# Antibody substitutions against a Bacteroidota cofactor biosynthesis domain

The surface this antibody Fv covers is made of strands and their connecting loop, together with a neighbouring helical stretch. It belongs to a dinitrogenase iron-molybdenum cofactor biosynthesis domain-containing protein from unclassified Bacteroidota. All structures and binding effects here come from calculation, and none from experiment.

Target sequence: MIKIAIPCSCNNTIEEYFEKGQQYLLITIINNIIVNKELIKITGGCAFKTNVLEILNNHKIKLLLVNSISEKINCLLNYYGIAIIKNCKGDINNLIDLYLSGDLELLNKKELEQQIN

Starting Fv: VH: QVQLLESGGKLVKPGGSLRLSCAASGFTVDDDDMIWIRQAPGKGLEWISYIIADDDEAIYADSLMGRFTISRDNAKNSLYLQMNSLRTEDTAVYYCARLDVEPNPYLGFYATKLHWGQGTLVTVSS VL: DIVMTQSPLSLPVTPGEPASISCRSSQSLIVRRGNSNLEWYLQKPGQSPQLLIYLASNRESGVPDRFSGSGSGTDFTLKISRVEAEDAGVYYCMQLRIVPFTFGGGTKVEIK

Predicted starting complex, target first:
């Protein structure tokens, strides 16, 4: 079982900057089957809020797909056991397809292995 | 050889309860994800529940409205479906199934196919 | 939910002739390793569904080689190269990618 978060915009596309995200699609995957999707909305100020980390931990998120993320926030999330795939762009459904086919992992294989270990 | 044998299907009045059993052989029922699927007479197939390997967490079709509970008994190597508040539209042949998986070298396993049981008929009628 | 659409709904076939059944999904069924998680079943009267094809193109053990599956993503085809009398029944496609798992409406194959 793996739980994945994707910061999403109102047009079903990934949020350009993770720190600006106000909603997250949470996806639960078992044996490469999507068994749950949940949209979580959060509110916050102009900067990354520690409540986002708390929400991700409470939902047991272990993988985050992002377009852009600051190195400071990346390190913080990695410290809490959350791996990150960067440079994810465009439509959410296409990104999910790329993840399920393994193409996102191939593009980020070396970086992902470092975060998991 | 993997085998699944459902039992417990019978005639039940509306509002009644019934527990179906699925006896597994050739594998340990706790090692694999397990599924219930039903088919009303003369109708198509409908997935109803999914239980996760090594865990009692379960997922149900929204149409069941919380009336059914999937569980397993590892000592008897069996899967169960507890059905409550039965309705006439629950009349169906009920199948259990095992989810077959293949390994993925990076992130675990992926589903490939289902292994079906023989089915047991539940009739809900006055 | 993924909607699975089969055509035709009914298919009368003369023994020895080919048959082809179409299945279309409302969403991509692509999974890891480029496979599509689409299955084909035959249900004979009074029996449980029998698996014919898994991962869109893999023939299950014991299934005759006259059965073949093809397609990827959203469009899939089951072919029977030469239909035999024992092939009569209802054929279903099914997706294993997203819960709820969903089935096609079925194609009834009848032998003339």
């Amino acid at each position: 079982m793996i739980k994945i978060a994707i910061p999403c915009s109102c047009n079903n596309t990934i949020e350009e900057y993770f720190e600006k995200g106000q909603q997250y699609l949470l996806i639960t995957i078992i044996n490469n089957i999507i068994v749950n999707k949940e949209l979580i909305k959060i509110t916050g100020g102009c900067a990354f809020k520690t409540n986002v980390l708390e929400i991700l931990n409470n939902h047991k998120i272990k993988l985050l797909l992002v377009n852009s993320i600051s190195e400071k926030i990346n390190c913080l999330l990695n410290y809490y056991g959350i791996a990150i795939i960067k440079n994810c762009k465009g439509d959410i459904n296409n990104l999910i397809d790329l993840y399920l086919s393994g193409d996102l992992e191939l593009l980020n294989k070396k970086e992902l292995e470092q975060q998991i270990n | 050889q993997v085998q699944l044998l459902e039992s417990g299907g019978k005639l039940v009045k509306p509002g009644g309860s019934l527990r179906l059993s699925c006896a597994a052989s050739g594998f340990t029922v706790d090692d694999d994800d397990m599924i219930w699927i039903r088919q009303a007479p003369g109708k198509g197939l409908e997935w109803i529940s999914y239980i996760i390997a090594d865990d009692d967490e379960a997922i149900y079709a929204d149409s069941l409205m919380g009336r059914f509970t999937i569980s397993r008994d590892n000592a008897k190597n069996s899967l169960y479906l507890q059905m409550n508040s039965l309705r006439t539209e629950d009349t169906a042949v009920y199948y259990c199934a095992r989810l077959d998986v293949e390994p993925n070298p990076y992130l675990g396993f992926y589903a490939t196919k289902l292994h079906w049981g023989q089915g047991t008929l539940v009739t809900v009628s006055s | 939910d993924i909607v699975m659409t089969q055509s035709p709904l009914s298919l009368p076939v003369t023994p020895g002739e080919p048959a082809s059944i179409s299945c279309r999904s409302s969403q991509s069924l692509i999974v890891r390793r480029g496979n599509s998680n689409l299955e084909w079943y035959l249900q004979k009267p009074g029996q449980s569904p029998q698996l014919l094809i898994y991962l869109a193109s893999n023939r299950e053990s014991g299934v005759p080689d006259r059965f073949s599956g093809s397609g990827s993503g959203t469009d899939f085809t089951l072919k029977i190269s030469r239909v035999e009398a024992e092939d009569a029944g209802v054929y279903y496609c099914m997706q294993l990618r997203i819960v709820p798992f969903t089935f096609g409406g079925g194609t009834k194959v009848e032998i003339k």

Antibody residues are marked VH or VL and numbered sequentially along each chain. Residues without a chain label are the target's.

At the start, VL CDR3 forms backbone hydrogen bonds with target strand residue I34, while VL CDR1 meets helical L100 and S101. The VH loops lie mainly against target I30 to V35. Each mutant is compared with the parent sequence, the best design up to that point.

## Mutant 1

VH F109→L + VL I98→L is predicted to leave affinity about the same, and the parent sequence stays. In CDR3 of each chain, one hydrophobic residue replaces another. VH L109 only grazes target N31 and N32, as the phenylalanine did, and VL L98 still rests against I34. A new hydrogen bond from VL S28 to D97 brings no evident benefit.

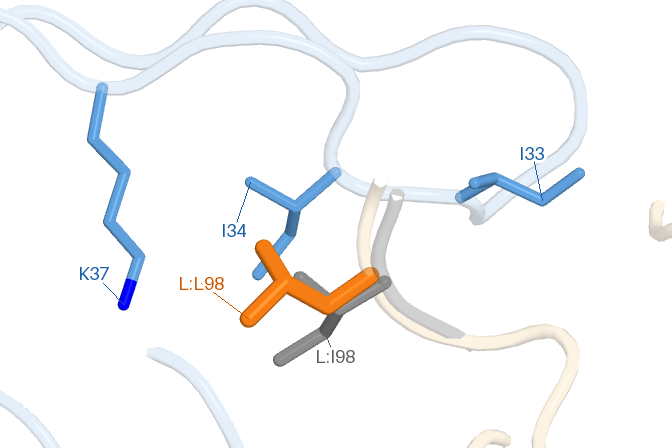
VL I98→L beside target I33, I34 and K37, with the old side chain gray, the new one orange and target residues blue. These views use one predicted model apiece and draw its polar contacts as dashes; the text follows the consensus of the predictions, so the two can differ.

## Mutant 2

VH Y50→H + VH I52→D is predicted to bind far worse and is dropped. In the parent, these CDR2 residues face a largely nonpolar patch: VH I52 lies against target I30, and VH Y50 brushes I30, N31 and I33. The mutant cannot be placed reliably, so its contacts are unknown. A charged aspartate is plausibly a poor partner for I30.

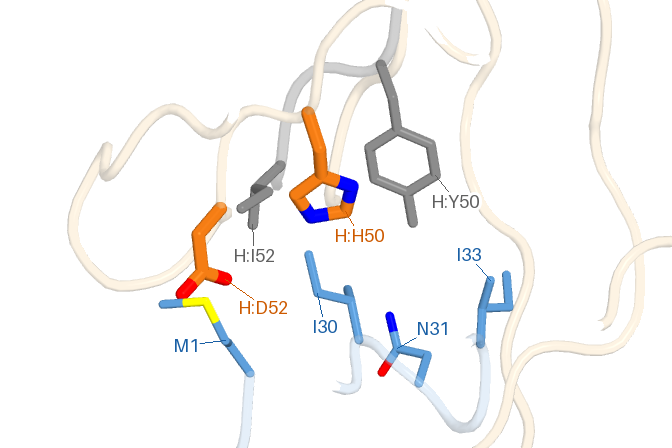
VH I52→D and VH Y50→H with target M1, I30, N31 and I33.

## Mutant 3

VH L99→E + VH F109→G + VL R32→W + VL R33→Y is expected to reduce affinity sharply and is discarded. No dependable binding geometry emerges. VH L99 covered target I33, where glutamate would put a charge against hydrocarbon, while VH F109 had little contact. The arginines made backbone hydrogen bonds to L100 and S101, which bulky rings might disturb. The individual effects cannot be separated.

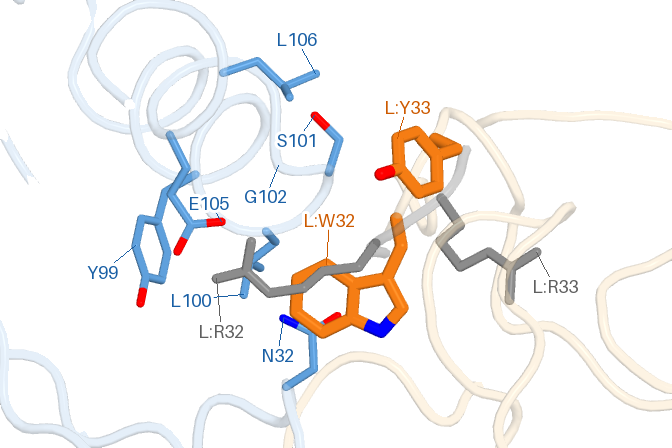
VL R32→W and VL R33→Y, laid onto the parent's pose, with target N32, Y99 to G102, E105 and L106.

## Mutant 4

With VL I98→F + VL V99→H, the Fv is predicted to bind much worse, so the parent sequence stands. VL I98 sat against target I34, and VL V99 paired its backbone with I34 while touching V35. The mutant's position is uncertain, but rings at adjacent sites may crowd a loop that must lie close to the strand.

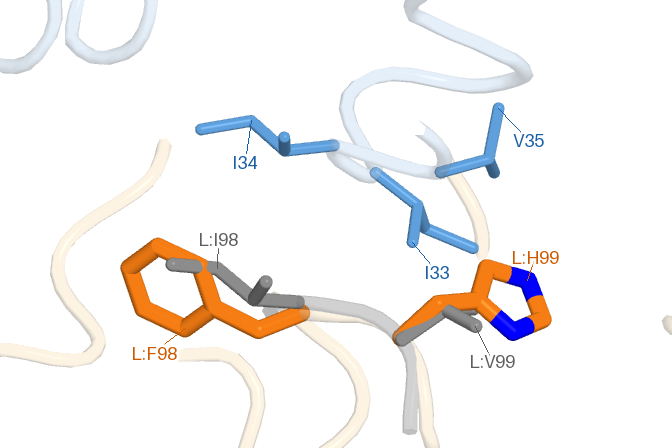
VL V99→H and VL I98→F near target I33, I34 and V35.

## Mutant 5

VL R32→M + VL R33→L + VL R97→M + VL I98→Y is expected to reduce affinity greatly and is not kept. The arginines all made backbone hydrogen bonds to the target, and VL R97 also formed a salt bridge with D97, which methionine cannot do. Tyrosine again puts a ring beside I34. Either change could matter, but the mutant has no trustworthy placement to inspect.

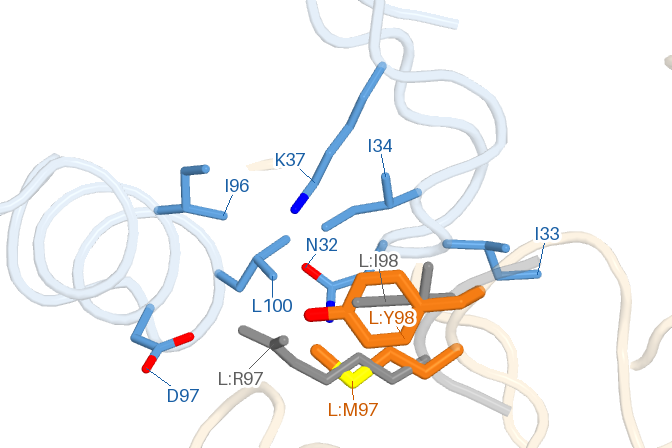
VL R97→M and VL I98→Y with target N32, I33, I34, K37, I96, D97 and L100.

## Mutant 6

VH L99→R + VL L96→G is predicted to bind far worse and is set aside. Both CDR3 leucines faced target I33, the VH one closely and the VL one lightly. The new arrangement is unresolved. Replacing them with a charge and a glycine probably deprives I33 of its nonpolar surroundings.

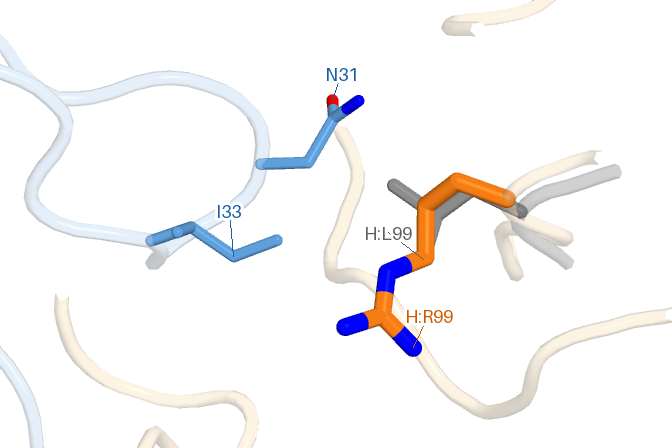
VH L99→R near target N31 and I33.

## Mutant 7

For VH D33→S + VH L99→F + VH Y110→Q + VL V31→M, a large drop in affinity is predicted, and the parent sequence remains. VH D33 hydrogen-bonded to target N31, VH L99 met I33, VH Y110 leaned on N32, and VL V31 skimmed N32, L100 and S101. Phenylalanine may be too large beside I33, though without a reliable model of the complex the cause stays open.

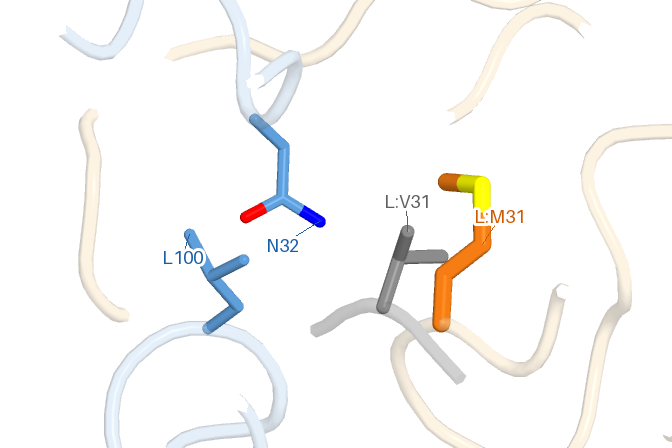
VL V31→M near target N32 and L100.

## Mutant 8

VH I52→V + VH V101→G + VH F109→Y + VL R32→Q is expected to reduce affinity severely and is dropped. The mutant finds no well-defined position. Shortening VH I52 and VH V101 may remove their contacts with target I30 and N31. VH F109 was peripheral, and VL R32 bonded to L100 through its backbone, so the effects of those substitutions are harder to judge.

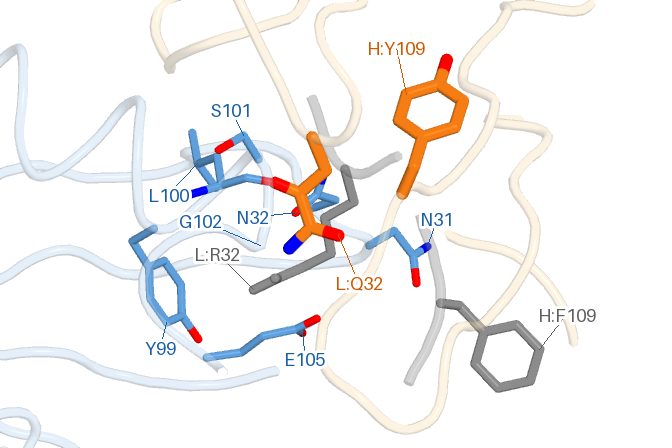
VL R32→Q and VH F109→Y with target N31, N32, Y99 to G102 and E105.

## Mutant 9

VH E57→T + VL I98→Q is expected to enhance affinity and becomes the parent sequence. VH 57, in CDR2, gives up a faint contact with target M1. VL Q98 still lies against I34, suggesting that a flexible polar side chain can serve here as well as an aliphatic one.

Elsewhere, VH Y50 gains contact with V35 and VH Y106 with L106. VL S28 hydrogen-bonds to D97, but it also did so in mutant 1 without benefit. Neither substitution can be credited alone.

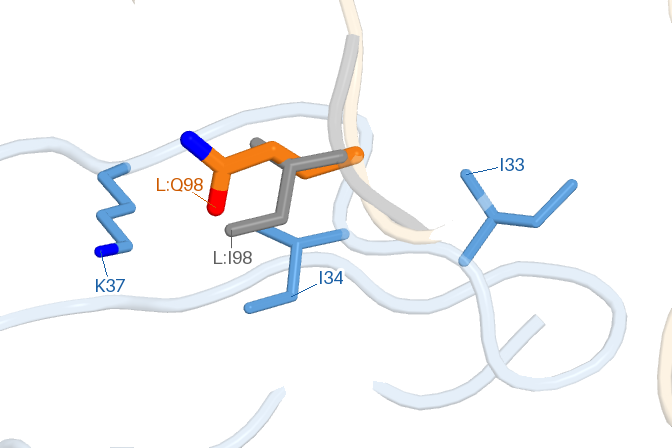
VL I98→Q beside target I33, I34 and K37.

## Mutant 10

VH D32→S + VH D54→E + VH Y106→S + VL R33→N is predicted to bind better, and all four substitutions carry forward. VH E54 in CDR2 hydrogen-bonds to the backbone of target M1, which the shorter aspartate did not reach. That extra length may contribute to the gain.

VH 32 stays clear of the target. VH S106 gives up the tyrosine's contacts with E105, L106 and K109, and VL N33 trades a backbone hydrogen bond to S101 for a light touch. Those interactions appear dispensable in this combination.

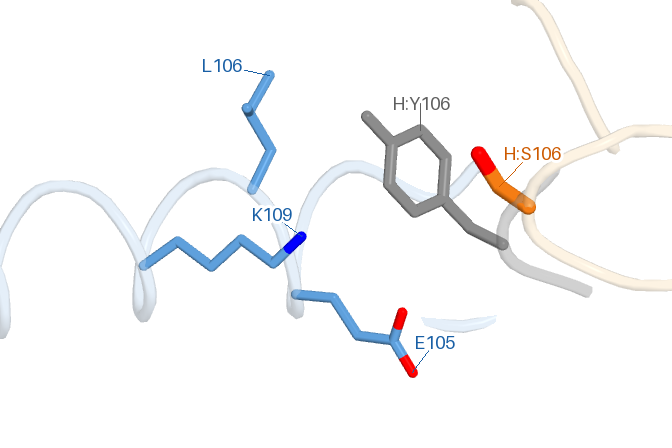
VH Y106→S with target E105, L106 and K109.

## Mutant 11

VH D55→W + VL S28→M + VL Q98→W is predicted to bind much worse and is not adopted. The larger side chains do find the target: VH W55 meets M1, VL M28 lies against D97 in place of a hydrogen bond, and VL W98 spans I34 and K37.

However, VL R97 loses its salt bridge with D97, although it gains a bond to the N32 backbone. The hydrogen bonds from VH E54 to M1 and from VL R32 to N32 also disappear. Added bulk seems a poor exchange for this polar network.

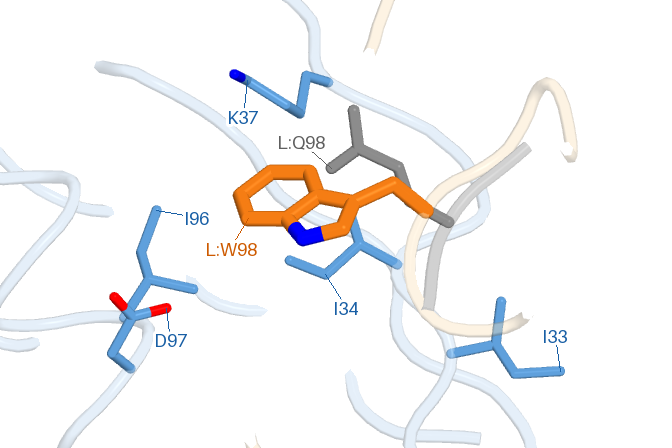
VL Q98→W with target I33, I34, K37, I96 and D97.

## Mutant 12

VH L99→I + VH Y110→D + VL I30→V is expected to enhance affinity and replaces the parent sequence. VH L99 had come to touch target I33 only lightly, whereas isoleucine sits firmly against it. VH T112 also closes in on N31 and I33. VH D110 leaves N32, and VL V30 in CDR1 remains a marginal neighbour of L100 and S101.

Hydrogen bonds from VH D33 and VH A111 to N31 are lost, and VH E54 now rests against M1 without its hydrogen bond. A closer fit around I33 may outweigh these losses.

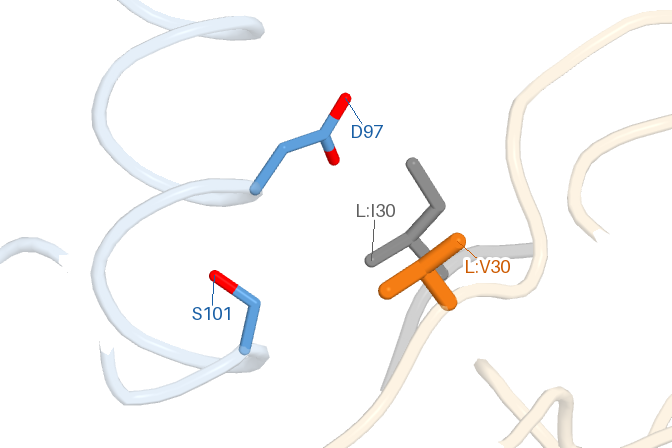
VL I30→V near target D97 and S101.

## Mutant 13

VH D33→E + VH I99→V + VL R32→I + VL V99→I is expected to reduce affinity, so the parent sequence is retained. VH E33 gains contact with target I30, and VL I99 preserves the valine's interactions. The shorter VH V99, however, hardly reaches I33. VL I32 keeps the backbone bond to L100 but loses the salt bridge that the parent's arginine makes with E105, and VL R97 slips off L100. Looser packing and the missing charge pair are both plausible causes.

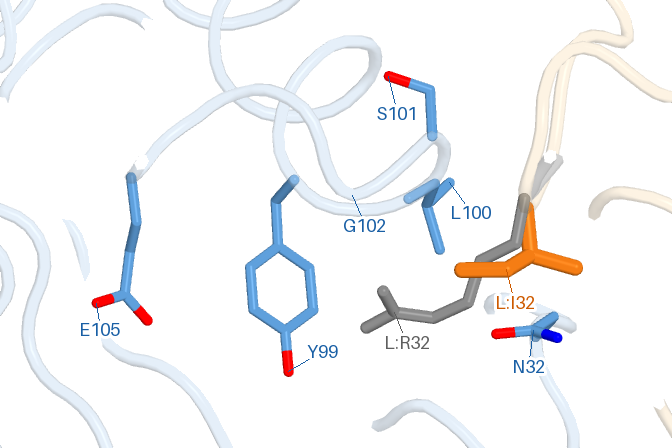
VL R32→I with target N32, Y99 to G102, E105 and L106 omitted.

## Mutant 14

VH E54→D + VL L96→Y + VL V99→A is predicted to bind far worse and is discarded. Back at aspartate, VH 54 no longer reaches target M1. VL Y96 still meets I33, and VL A99 retains its contacts with I34 and V35. VL N37 gains a hydrogen bond to the N32 backbone, but VH T112 leaves I33 and the salt bridge from VL R32 to E105 breaks. The tyrosine may be displacing its neighbours around I33.

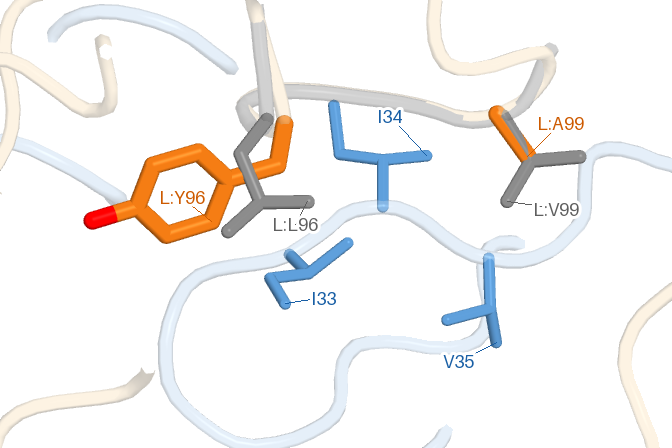
VL V99→A and VL L96→Y near target I33, I34 and V35.

## Mutant 15

A steep loss of affinity is predicted for VH D33→F + VL R97→Y + VL V99→M, which is not kept. VL Y97 retains contact with target I34 and L100 but reduces the D97 salt bridge to a hydrogen bond. VL M99 keeps the valine's contacts.

VH F33, in CDR1, spreads over I30 and V35. Meanwhile VH Y50 loses its packing with V35, VH T112 with N31, and VL L96 with I33. New interactions from VH Y50 to the V35 backbone, VH D55 to K3 and VL R32 to S101 apparently do not compensate.

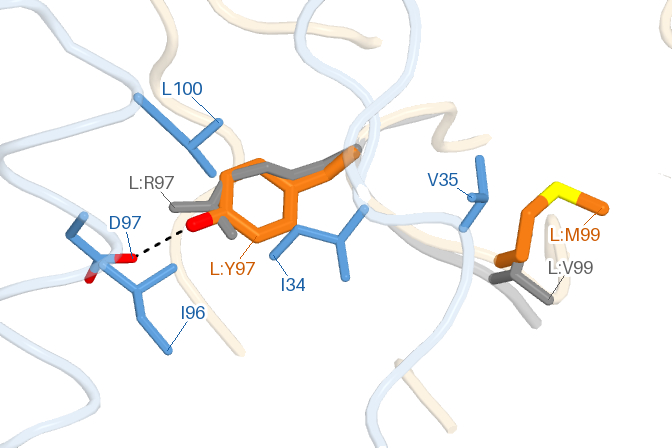
VL R97→Y and VL V99→M with target I34, V35, I96, D97 and L100.

## Mutant 16

VH D33→F + VL V99→F is predicted to bind much worse, leaving the parent sequence in place. VH F33 again covers target I30 and V35, and VL F99 keeps the contacts with I34 and V35. VH Y50, VH T112 and VL L96 lose the same packing as in mutant 15, this time with VL R97 unchanged. Crowding near V35 is a likely explanation, though both mutants also enlarge VL 99, so VH F33 is not isolated.

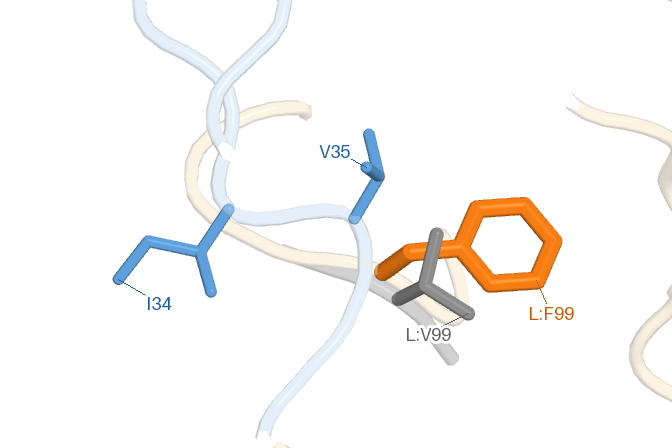
VL V99→F beside target I34 and V35.

## Mutant 17

VH Y50→P + VH I52→Y is expected to reduce affinity greatly and is dropped. In the parent, both residues contact target V35, and VH I52 also covers I30. Neither replacement holds a lasting contact, and VH T112 loses N31. Proline may distort the strand leading into CDR2, while tyrosine may not fit the isoleucine's space.

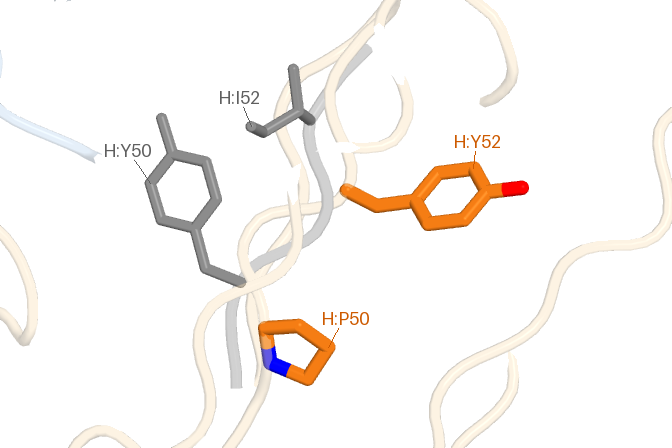
VH I52→Y and VH Y50→P, with the parent laid onto the mutant's pose and no target residue close enough to draw.

## What this target wants from a binder

The best design is mutant 12, which is predicted to bind far better than the starting Fv, with a moderately confident interface. It carries VH D32→S + VH D54→E + VH E57→T + VH L99→I + VH Y106→S + VH Y110→D + VL I30→V + VL R33→N + VL I98→Q.

Final Fv: VH: QVQLLESGGKLVKPGGSLRLSCAASGFTVDDSDMIWIRQAPGKGLEWISYIIAEDDTAIYADSLMGRFTISRDNAKNSLYLQMNSLRTEDTAVYYCARIDVEPNPSLGFDATKLHWGQGTLVTVSS VL: DIVMTQSPLSLPVTPGEPASISCRSSQSLVVRNGNSNLEWYLQKPGQSPQLLIYLASNRESGVPDRFSGSGSGTDFTLKISRVEAEDAGVYYCMQLRQVPFTFGGGTKVEIK

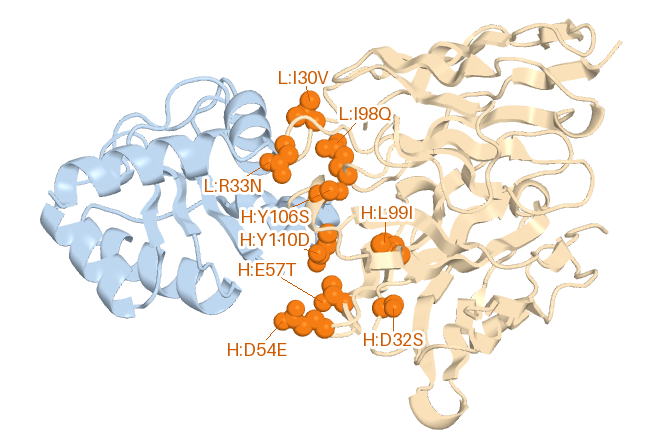
The whole final complex, with the target pale blue, the binder pale orange and side chains that differ from the start as orange spheres.

The predictions favor close nonpolar packing on the target's strands. Target I33 is enclosed by VH I99, VH T112, VL L96 and VL F101, with a medium-sized aliphatic residue preferred at VH 99. VH Y50, VH I52 and VL V99 cover the patch formed by I30 and V35. VH V101 and VL V31 meet loop residues N31 and N32, and glutamate at VH 54 is long enough to reach M1.

They also favor keeping the VL CDR3 backbone paired with I34, with valine at VL 99 and a non-aromatic residue such as glutamine at VL 98. Arginines at VL 97 and VL 32 suit the acidic helical residues D97 and E105.

Mutants that put charge against I33, remove either of those arginines, or add rings at VH 33 or VL 96 to 99 are all predicted to bind worse. Since every substitution was made in combination, these preferences are inferences about single positions.